Editing a nanobody against a bacterial CBS domain-containing protein

The nanobody covered a patch of strands and loops, bordered by a helix, on a bacterial CBS domain-containing protein. This surface combined nonpolar side chains, several acidic residues and a loop with backbone groups available for hydrogen bonding. All structures and binding outcomes described here came from computation, and none was measured. Residues were numbered sequentially along each chain, not by an antibody scheme.

Target sequence: MEHEPLLKSLMTPFPWSIALEATADEAQALMAEHNVRHLPVTDGGELVGILTDRDLKAVLARRTDNGDGLNVRDVFLSEAFVVDIDTRLADTLLEMAERHIGSVLITRKGRLAGVLTGSDACRAFGEYLNKRFPHEPGTDAA

Starting nanobody: DVQLVESGGGLVQPGGSLRLSCAASESTYTILRMAWYRQGPGEQRELVAVIGYGGSTKYADSVKGRFTISRDNAKNMVYLLMSNLRPEDTAVYYCNRGRNGPWGQGTQVTVSS

Predicted starting complex, target first:
Amino acid sequence: MEHEPLLKSLMTPFPWSIALEATADEAQALMAEHNVRHLPVTDGGELVGILTDRDLKAVLARRTDNGDGLNVRDVFLSEAFVVDIDTRLADTLLEMAERHIGSVLITRKGRLAGVLTGSDACRAFGEYLNKRFPHEPGTDAA
Amino acid sequence: DVQLVESGGGLVQPGGSLRLSCAASESTYTILRMAWYRQGPGEQRELVAVIGYGGSTKYADSVKGRFTISRDNAKNMVYLLMSNLRPEDTAVYYCNRGRNGPWGQGTQVTVSS
């Protein structure tokens, strides 16, 4: 009997994070370096929010300067979709779908443990389908 | 953004207690860091207490040992239990995302004999 997949199986563990006092340029550089579009935001190691590439670009687009002096604290979101690591994966994915949520922060005892994105879920389901319905050589010739 | 509304203030005698509440609007999202501030007559607004998502707390020295901040993440609520109240605790109390604004209307606490 197969076990139900867990959040920790699909999430990105030990996610890259950014400090509140970091500059917007440092945050953008970190996103580019690690090919991520979301960064958990910390203050003294404590999770305090999330920064997205989309929101950062939106703030920069509205400014009349080039973002000089802009820090993460000026642009981060202090609220996020957060679940405990023991939350059922299916419940989490359905909530993300129902509420159009692109990412979830996963905590263990209130501390950041991981990030799960809609793209992660898509990849996991695609991989499952390939294993369940493997593509045999020659069947595409039809 | 999630909106915050303060309540629970009132008139109380010195040595008394009050419990303030901070209610977030209906939302799927959790406010991760929450804080209470206060502003007395003619005074600058000051930080009173902070609570993190995981329950970590910090207090201003003037209230340490007398005030307790707590939260209920399932209800998206934050509370400030104020005990052994003193006249100098008289102020309008505000809850916030641990940032300096924007501010709501607050809730008045008056400690008077």
């Amino acid at each position: 009997m197969e076990h139900e997949p867990l959040l920790k199986s699909l999430m990105t563990p030990f996610p890259w994070s950014i400090a509140l006092e970091a500059t917007a340029d440092e945050a953008q550089a970190l996103m580019a370096e690690h090919n991520v579009r979301h960064l958990p935001v910390t203050d003294g190691g404590e999770l305090v929010g999330i920064l997205t590439d989309r929101d950062l670009k939106a703030v920069l687009a509205r400014r009349t300067d080039n973002g000089d002096g802009l820090n993460v604290r000026d642009v981060f979101l202090s609220e996020a979709f957060v679940v405990d690591i023991d939350t059922r994966l299916a419940d989490t994915l359905l909530e993300m779908a129902e509420r159009h949520i692109g990412s979830v922060l996963i905590t263990r005892k209130g501390r950041l443990a991981g990030v799960l994105t809609g793209s992660d879920a898509c990849r996991a389901f695609g991989e499952y389908l390939n294993k369940r319905f493997p593509h045999e050589p020659g069947t595409d010739a039809a | 953004d999630v909106q915050l509304v303060e309540s629970g203030g009132g008139l109380v005698q010195p040595g008394g207690s009050l419990r303030l509440s901070c209610a977030a609007s209906e939302s799927t999202y959790t406010i991760l860091r929450m804080a209470w501030y206060r502003q007395g007559p003619g005074e600058q607004r000051e930080l009173v207490a902070v609570i993190g998502y995981g329950g970590s707390t910090k207090y201003a020295d003037s209230v340490k040992g007398r005030f307790t901040i707590s939260r209920d993440n399932a209800k998206n609520m934050v509370y400030l239990l104020m005990s052994n109240l003193r006249p100098e605790d008289t102020a309008v109390y505000y809850c916030n995302r641990g940032r300096n604004g924007p501010w709501g209307q607050g809730t008045q606490v008056t400690v008077s004999s």

The binder's first variable loop, CDR1, supplied much of the starting interface, with Thr30 and Leu32 forming backbone hydrogen bonds to target Ala80 and Ser78, respectively. Binder Arg33 made salt bridges to target Asp43 and Glu46, and binder Arg97 made one to target Glu79. Each design was built from and compared with the baseline, the best design up to that point.

The first design, T30S with S56R, was computed to be strongly unfavorable. Binder Thr30 had packed against target Val82, and binder Ser56 had hydrogen-bonded to target Glu46. Serine lacks threonine's methyl group, and arginine, although opposite in charge to glutamate, may have been too long for the site. No reliable binding arrangement emerged in which to check either idea.

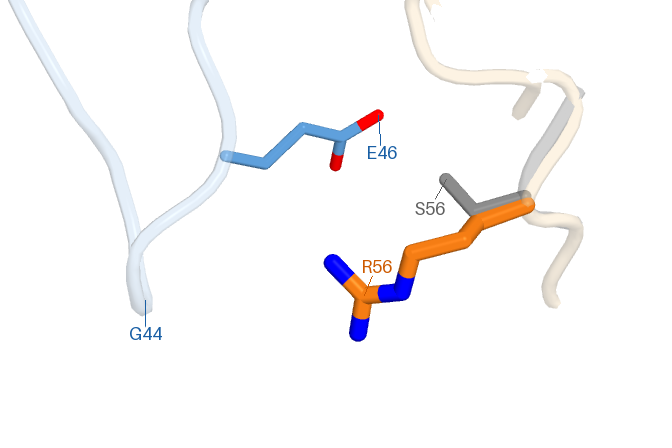
S56R overlaid on the baseline pose, with the old side chain gray, the new one orange, and target Gly44 and Glu46 blue. Dashes in these pictures mark polar contacts in a single prediction; the description keeps to bonds found in a majority of the models.

Combining T30E with I31E was also computed to be strongly unfavorable, and left the binder's placement uncertain. Binder Ile31 had only grazed target Ser78 and Glu79. The new glutamates plausibly brought negative charge too close to the target's acidic Glu79 and nonpolar Val82.

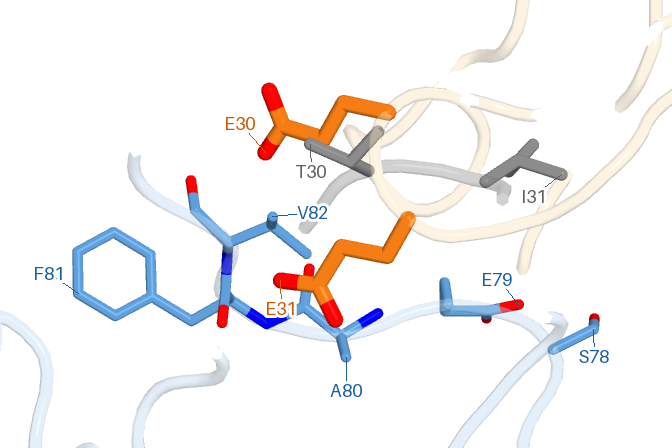
T30E and I31E overlaid on the baseline pose, beside target Ser78 through Val82.

Together, Y29F, L32T, S56R and R99K were computed to be unfavorable by a wide margin, with no dependable complex. Binder Tyr29 had rested on target Glu79, Ala80 and Phe81, and binder Leu32 on target Leu47, Val48 and Gly49, whereas binder Arg99 had merely brushed target Phe76 and Ser78. A short, polar threonine would probably cover that nonpolar strand less well than leucine, but its effect could not be separated from the others.

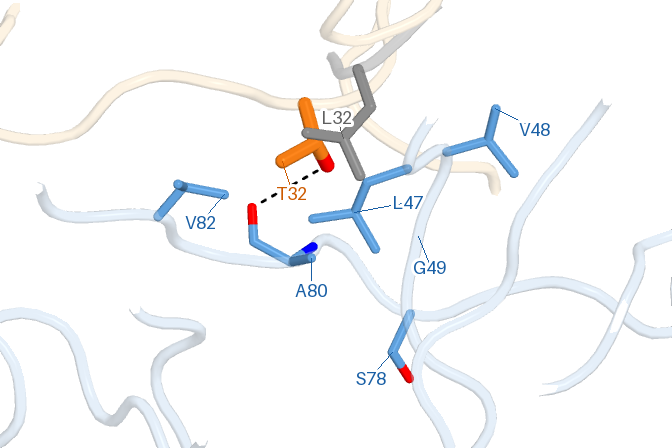
L32T with target Leu47, Val48, Gly49 and Ser78.

The design carrying Y29D and I31V was computed to be strongly unfavorable. Its new contacts could not be established, but aspartate would replace the binder's aromatic ring with a negative charge next to target Glu79. That seemed a likelier cause than trimming binder Ile31, which had made little contact.

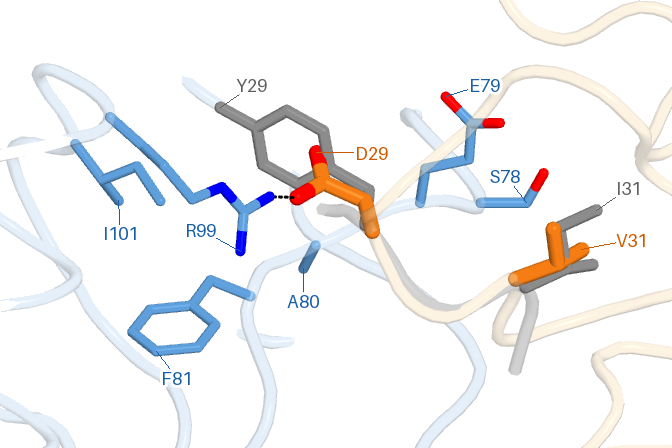
Y29D and I31V with target Ser78, Glu79, Ala80 and Phe81.

Y29A with T30M was computed to be unfavorable, though less severely, and again gave no trustworthy pose. Alanine would leave much of target Glu79 through Phe81 uncovered, while methionine would put a long, flexible side chain beside target Val82. The starting nanobody remained the baseline.

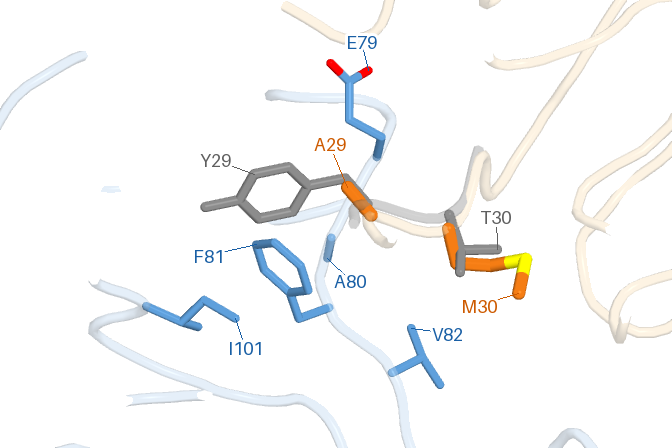
Y29A and T30M with target Glu79, Ala80, Phe81 and Val82.

G52Y with R99W was computed to be favorable, and both edits entered the baseline. Binder Gly52 had scarcely reached target Glu46, whereas Tyr52 packed against target Glu46 and Val48 and hydrogen-bonded to target Asp43. Binder Trp99 replaced arginine's glancing contacts with packing on target Leu20, Val48, Phe76 and Ser78, a largely nonpolar patch suited to an indole ring. Binder Arg33 lost both salt bridges and its packing on target Asp43, so the two rings together apparently outweighed those losses.

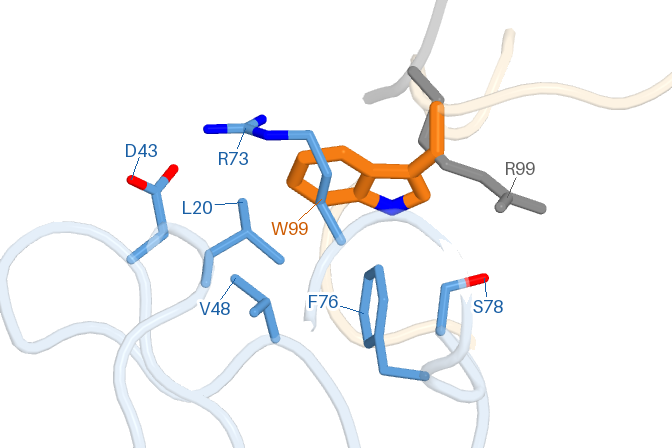
R99W with target Leu20, Val48, Phe76 and Ser78.

On this baseline, Y29I and G54T were computed to be unfavorable. Binder Tyr29 had covered target Glu79, Ala80, Phe81 and Ile101, but Ile29 retained only Glu79. Binder Thr54 gained a hydrogen bond to target Glu46, where glycine had just skimmed target Gly110, and binder Arg33, Tyr52 and Trp99 added packing. However, binder Leu32 lost its backbone bond to target Ser78, and binder Val2 and Tyr53 lost their packing on target Glu79 and Thr107, respectively. The gains seemed not to offset a looser fit along the target loop.

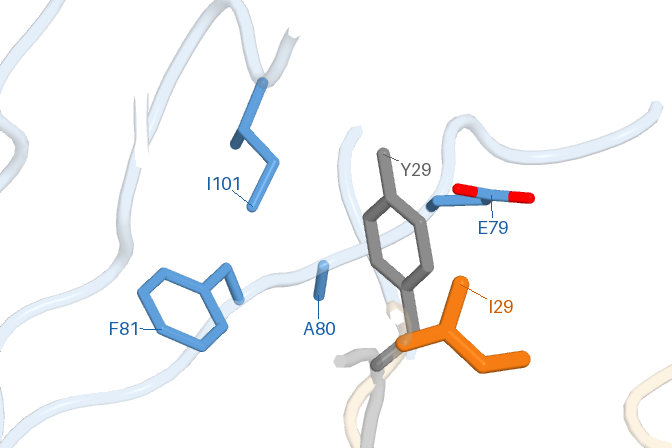
Y29I with target Glu79, Ala80, Phe81 and Ile101.

A design with Y29K, I31T, Y53Q and G54L was computed to be strongly unfavorable and could not be placed with confidence. Binder Tyr53 had lain against target Val82, Thr107 and Gly110. Exchanging it and binder Tyr29 for flexible polar residues probably weakened two areas of packing at once, and replacing the glycine may have strained CDR2.

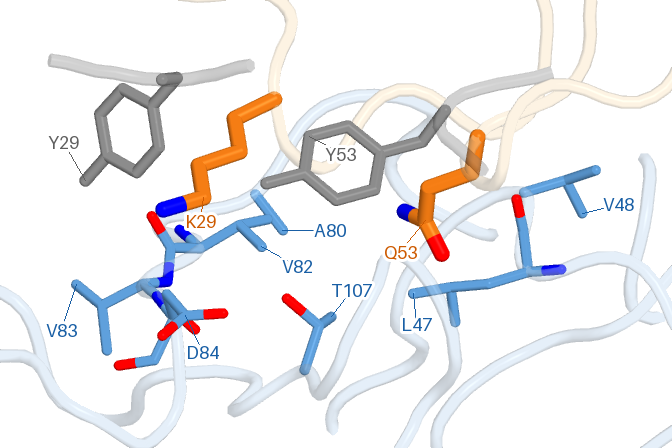
Y53Q and Y29K overlaid on the baseline pose, with target Ala80, Val82 and Thr107.

The pair T28Y and T30I was computed to be favorable and was carried forward. Binder Tyr28 gave up threonine's hydrogen bond to target Arg99 but still packed against that helix residue, and binder Ile30 preserved the backbone bond to target Ala80. Larger side chains may have buried more surface, but the contacts alone did not explain the gain.

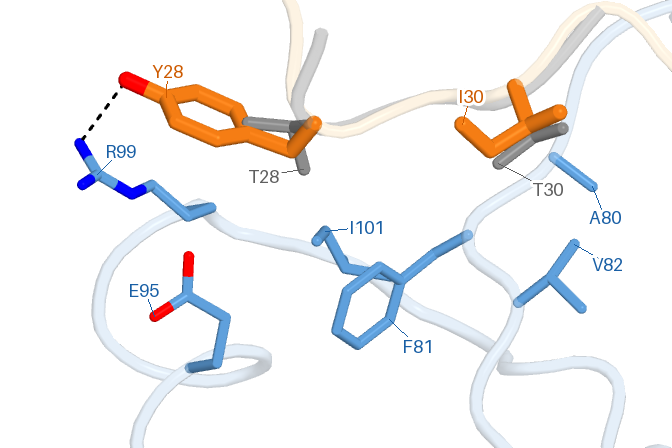
T28Y and T30I with target Ala80, Val82, Arg99 and Ile101.

Introducing Y29L and L32K was computed to be strongly unfavorable, and no convincing pose resulted. Leucine offered the target loop less surface than binder Tyr29 had. Lysine brought a charge to where binder Leu32 had met target Leu47, Val48 and Gly49, and removing water from that charge would probably be costly.

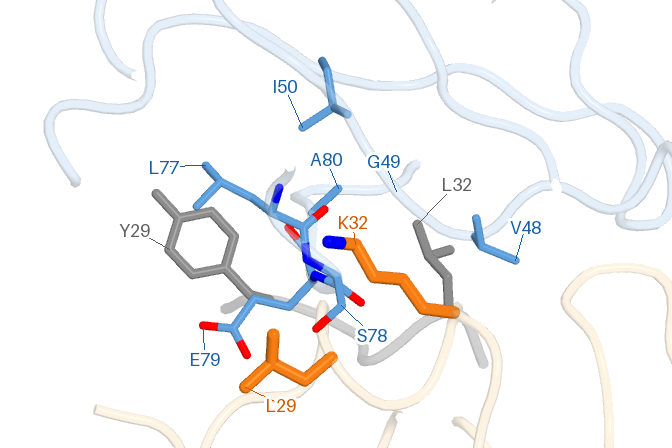
L32K and Y29L overlaid on the baseline pose, with target Val48, Gly49, Ser78 and Glu79.

For L32G with S56F, the change was likewise computed to be strongly unfavorable, with the binding geometry unresolved. Glycine removed the binder side chain that had covered the target strand, and may have loosened the backbone bonded to target Ser78. Phenylalanine lacked the hydroxyl that binder Ser56 had offered target Glu46.

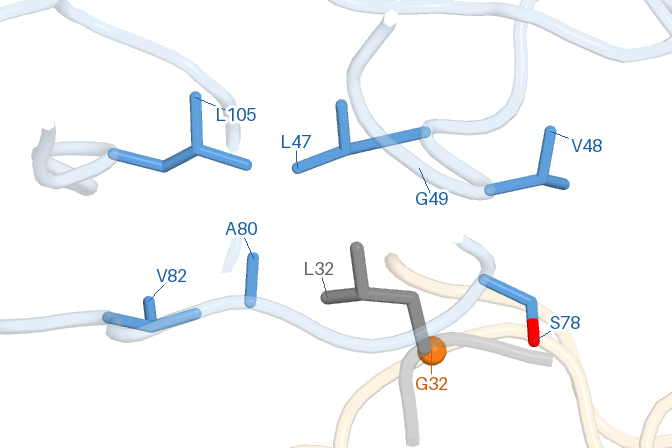
L32G overlaid on the baseline pose, with target Leu47, Val48, Gly49 and Ser78.

The combination of L32I, R33K, Y53N and G54P was computed to be heavily unfavorable and yielded no reliable contacts. Isoleucine and lysine kept the general chemistry of binder Leu32 and Arg33, both of which had packed on target Val48, but altered their shapes. Asparagine removed the ring lying on target Val82 and Thr107, and proline restricted the CDR2 backbone. Any of these could have contributed.

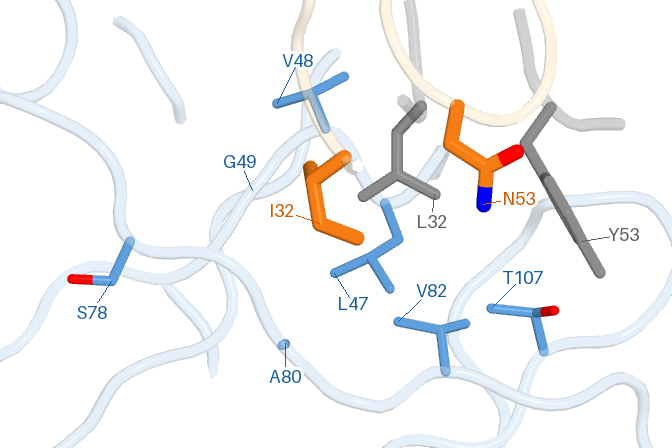
L32I and Y53N with target Leu47, Val48, Val82 and Thr107.

L32V and Y52E were computed to be strongly unfavorable, leaving the pose in doubt. Valine would reach less far toward the target strand than leucine. Binder Tyr52 had contacted target Asp43, Glu46 and Val48, so a glutamate there probably sacrificed packing while facing two like charges.

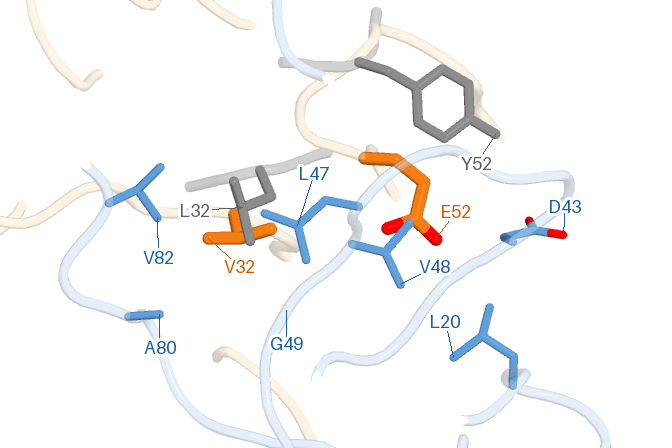
L32V and Y52E with target Asp43, Leu47, Val48 and Gly49.

The design bearing Y28F, Y29L, I31V and N100H was computed to be favorable and became the baseline. Binder Phe28 kept its contact with target Arg99 and reached target Ile101, which binder Leu29 gave up while still covering target Glu79, Ala80 and Phe81. Binder Val31 stayed at the fringe of target Ser78 and Glu79, and binder His100 extended asparagine's faint contact with target Arg73 to target Phe76 and Ser78. No single edit could be credited, but the tolerance of Y29L and I31V here suggested that their earlier partners, L32K and Y29D, had been the greater liabilities.

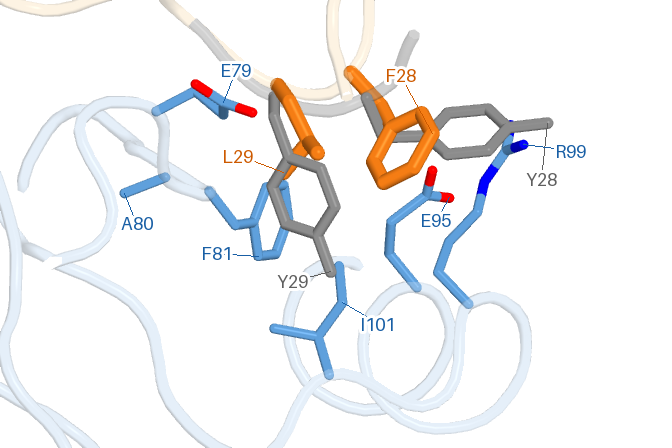
Y29L and Y28F with target Glu79, Phe81, Arg99 and Ile101.

Applying F28I, I30T, Y52G and Y53R was computed to be strongly unfavorable, with no well-defined complex. Three binder rings were removed: Phe28 from target Arg99 and Ile101, Tyr52 from target Glu46 and Val48, and Tyr53 from target Val82, Thr107 and Gly110. Threonine also offered target Val82 less nonpolar surface than binder Ile30 had, so a broad loss of packing was the likely cause.

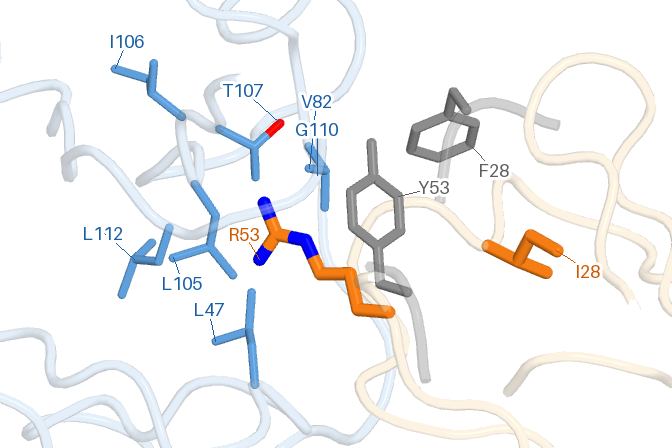
Y53R and F28I overlaid on the baseline pose, with target Val82, Thr107 and Gly110.

The best design overall therefore carried T28F, Y29L, T30I, I31V, G52Y, R99W and N100H relative to the starting nanobody. It was computed to be far more favorable than the start, and its interface was predicted with confidence.

Final sequence: DVQLVESGGGLVQPGGSLRLSCAASESFLIVLRMAWYRQGPGEQRELVAVIYYGGSTKYADSVKGRFTISRDNAKNMVYLLMSNLRPEDTAVYYCNRGWHGPWGQGTQVTVSS

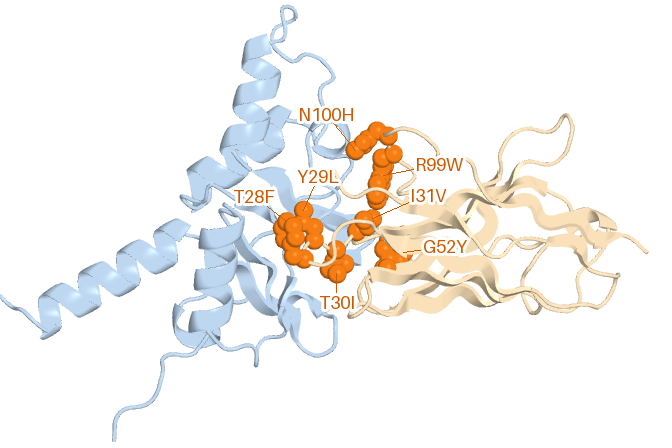
The whole final complex, with the target pale blue, the binder pale orange and the side chains that differ from the start as orange spheres.

Overall, the predictions favored a binder whose CDR1 paired with the target backbone at Ser78 and Ala80 and surrounded those bonds with nonpolar packing. This meant an aromatic ring at binder position 28 against target Arg99, leucine or tyrosine at 29 over the target loop, isoleucine at 30 beside target Val82, and leucine at 32 on target Leu47 through Gly49. Beyond CDR1, they favored binder Tyr52 and Trp99 around target Val48, and binder Tyr53 against target Val82 and Thr107. Polar links persisted from binder Ser56 to target Glu46 and from the unedited binder Arg97 to target Ser78 and Glu79.

The predictions disfavored designs that put acidic side chains near target Asp43, Glu46 or Glu79, or that traded nonpolar packing for small or charged residues. Every design that replaced binder Leu32, Tyr53, Gly54 or Ser56 was computed to be unfavorable, although none of these residues was changed alone. The gains came in designs that preserved those four and placed aromatic rings on the surrounding target surface.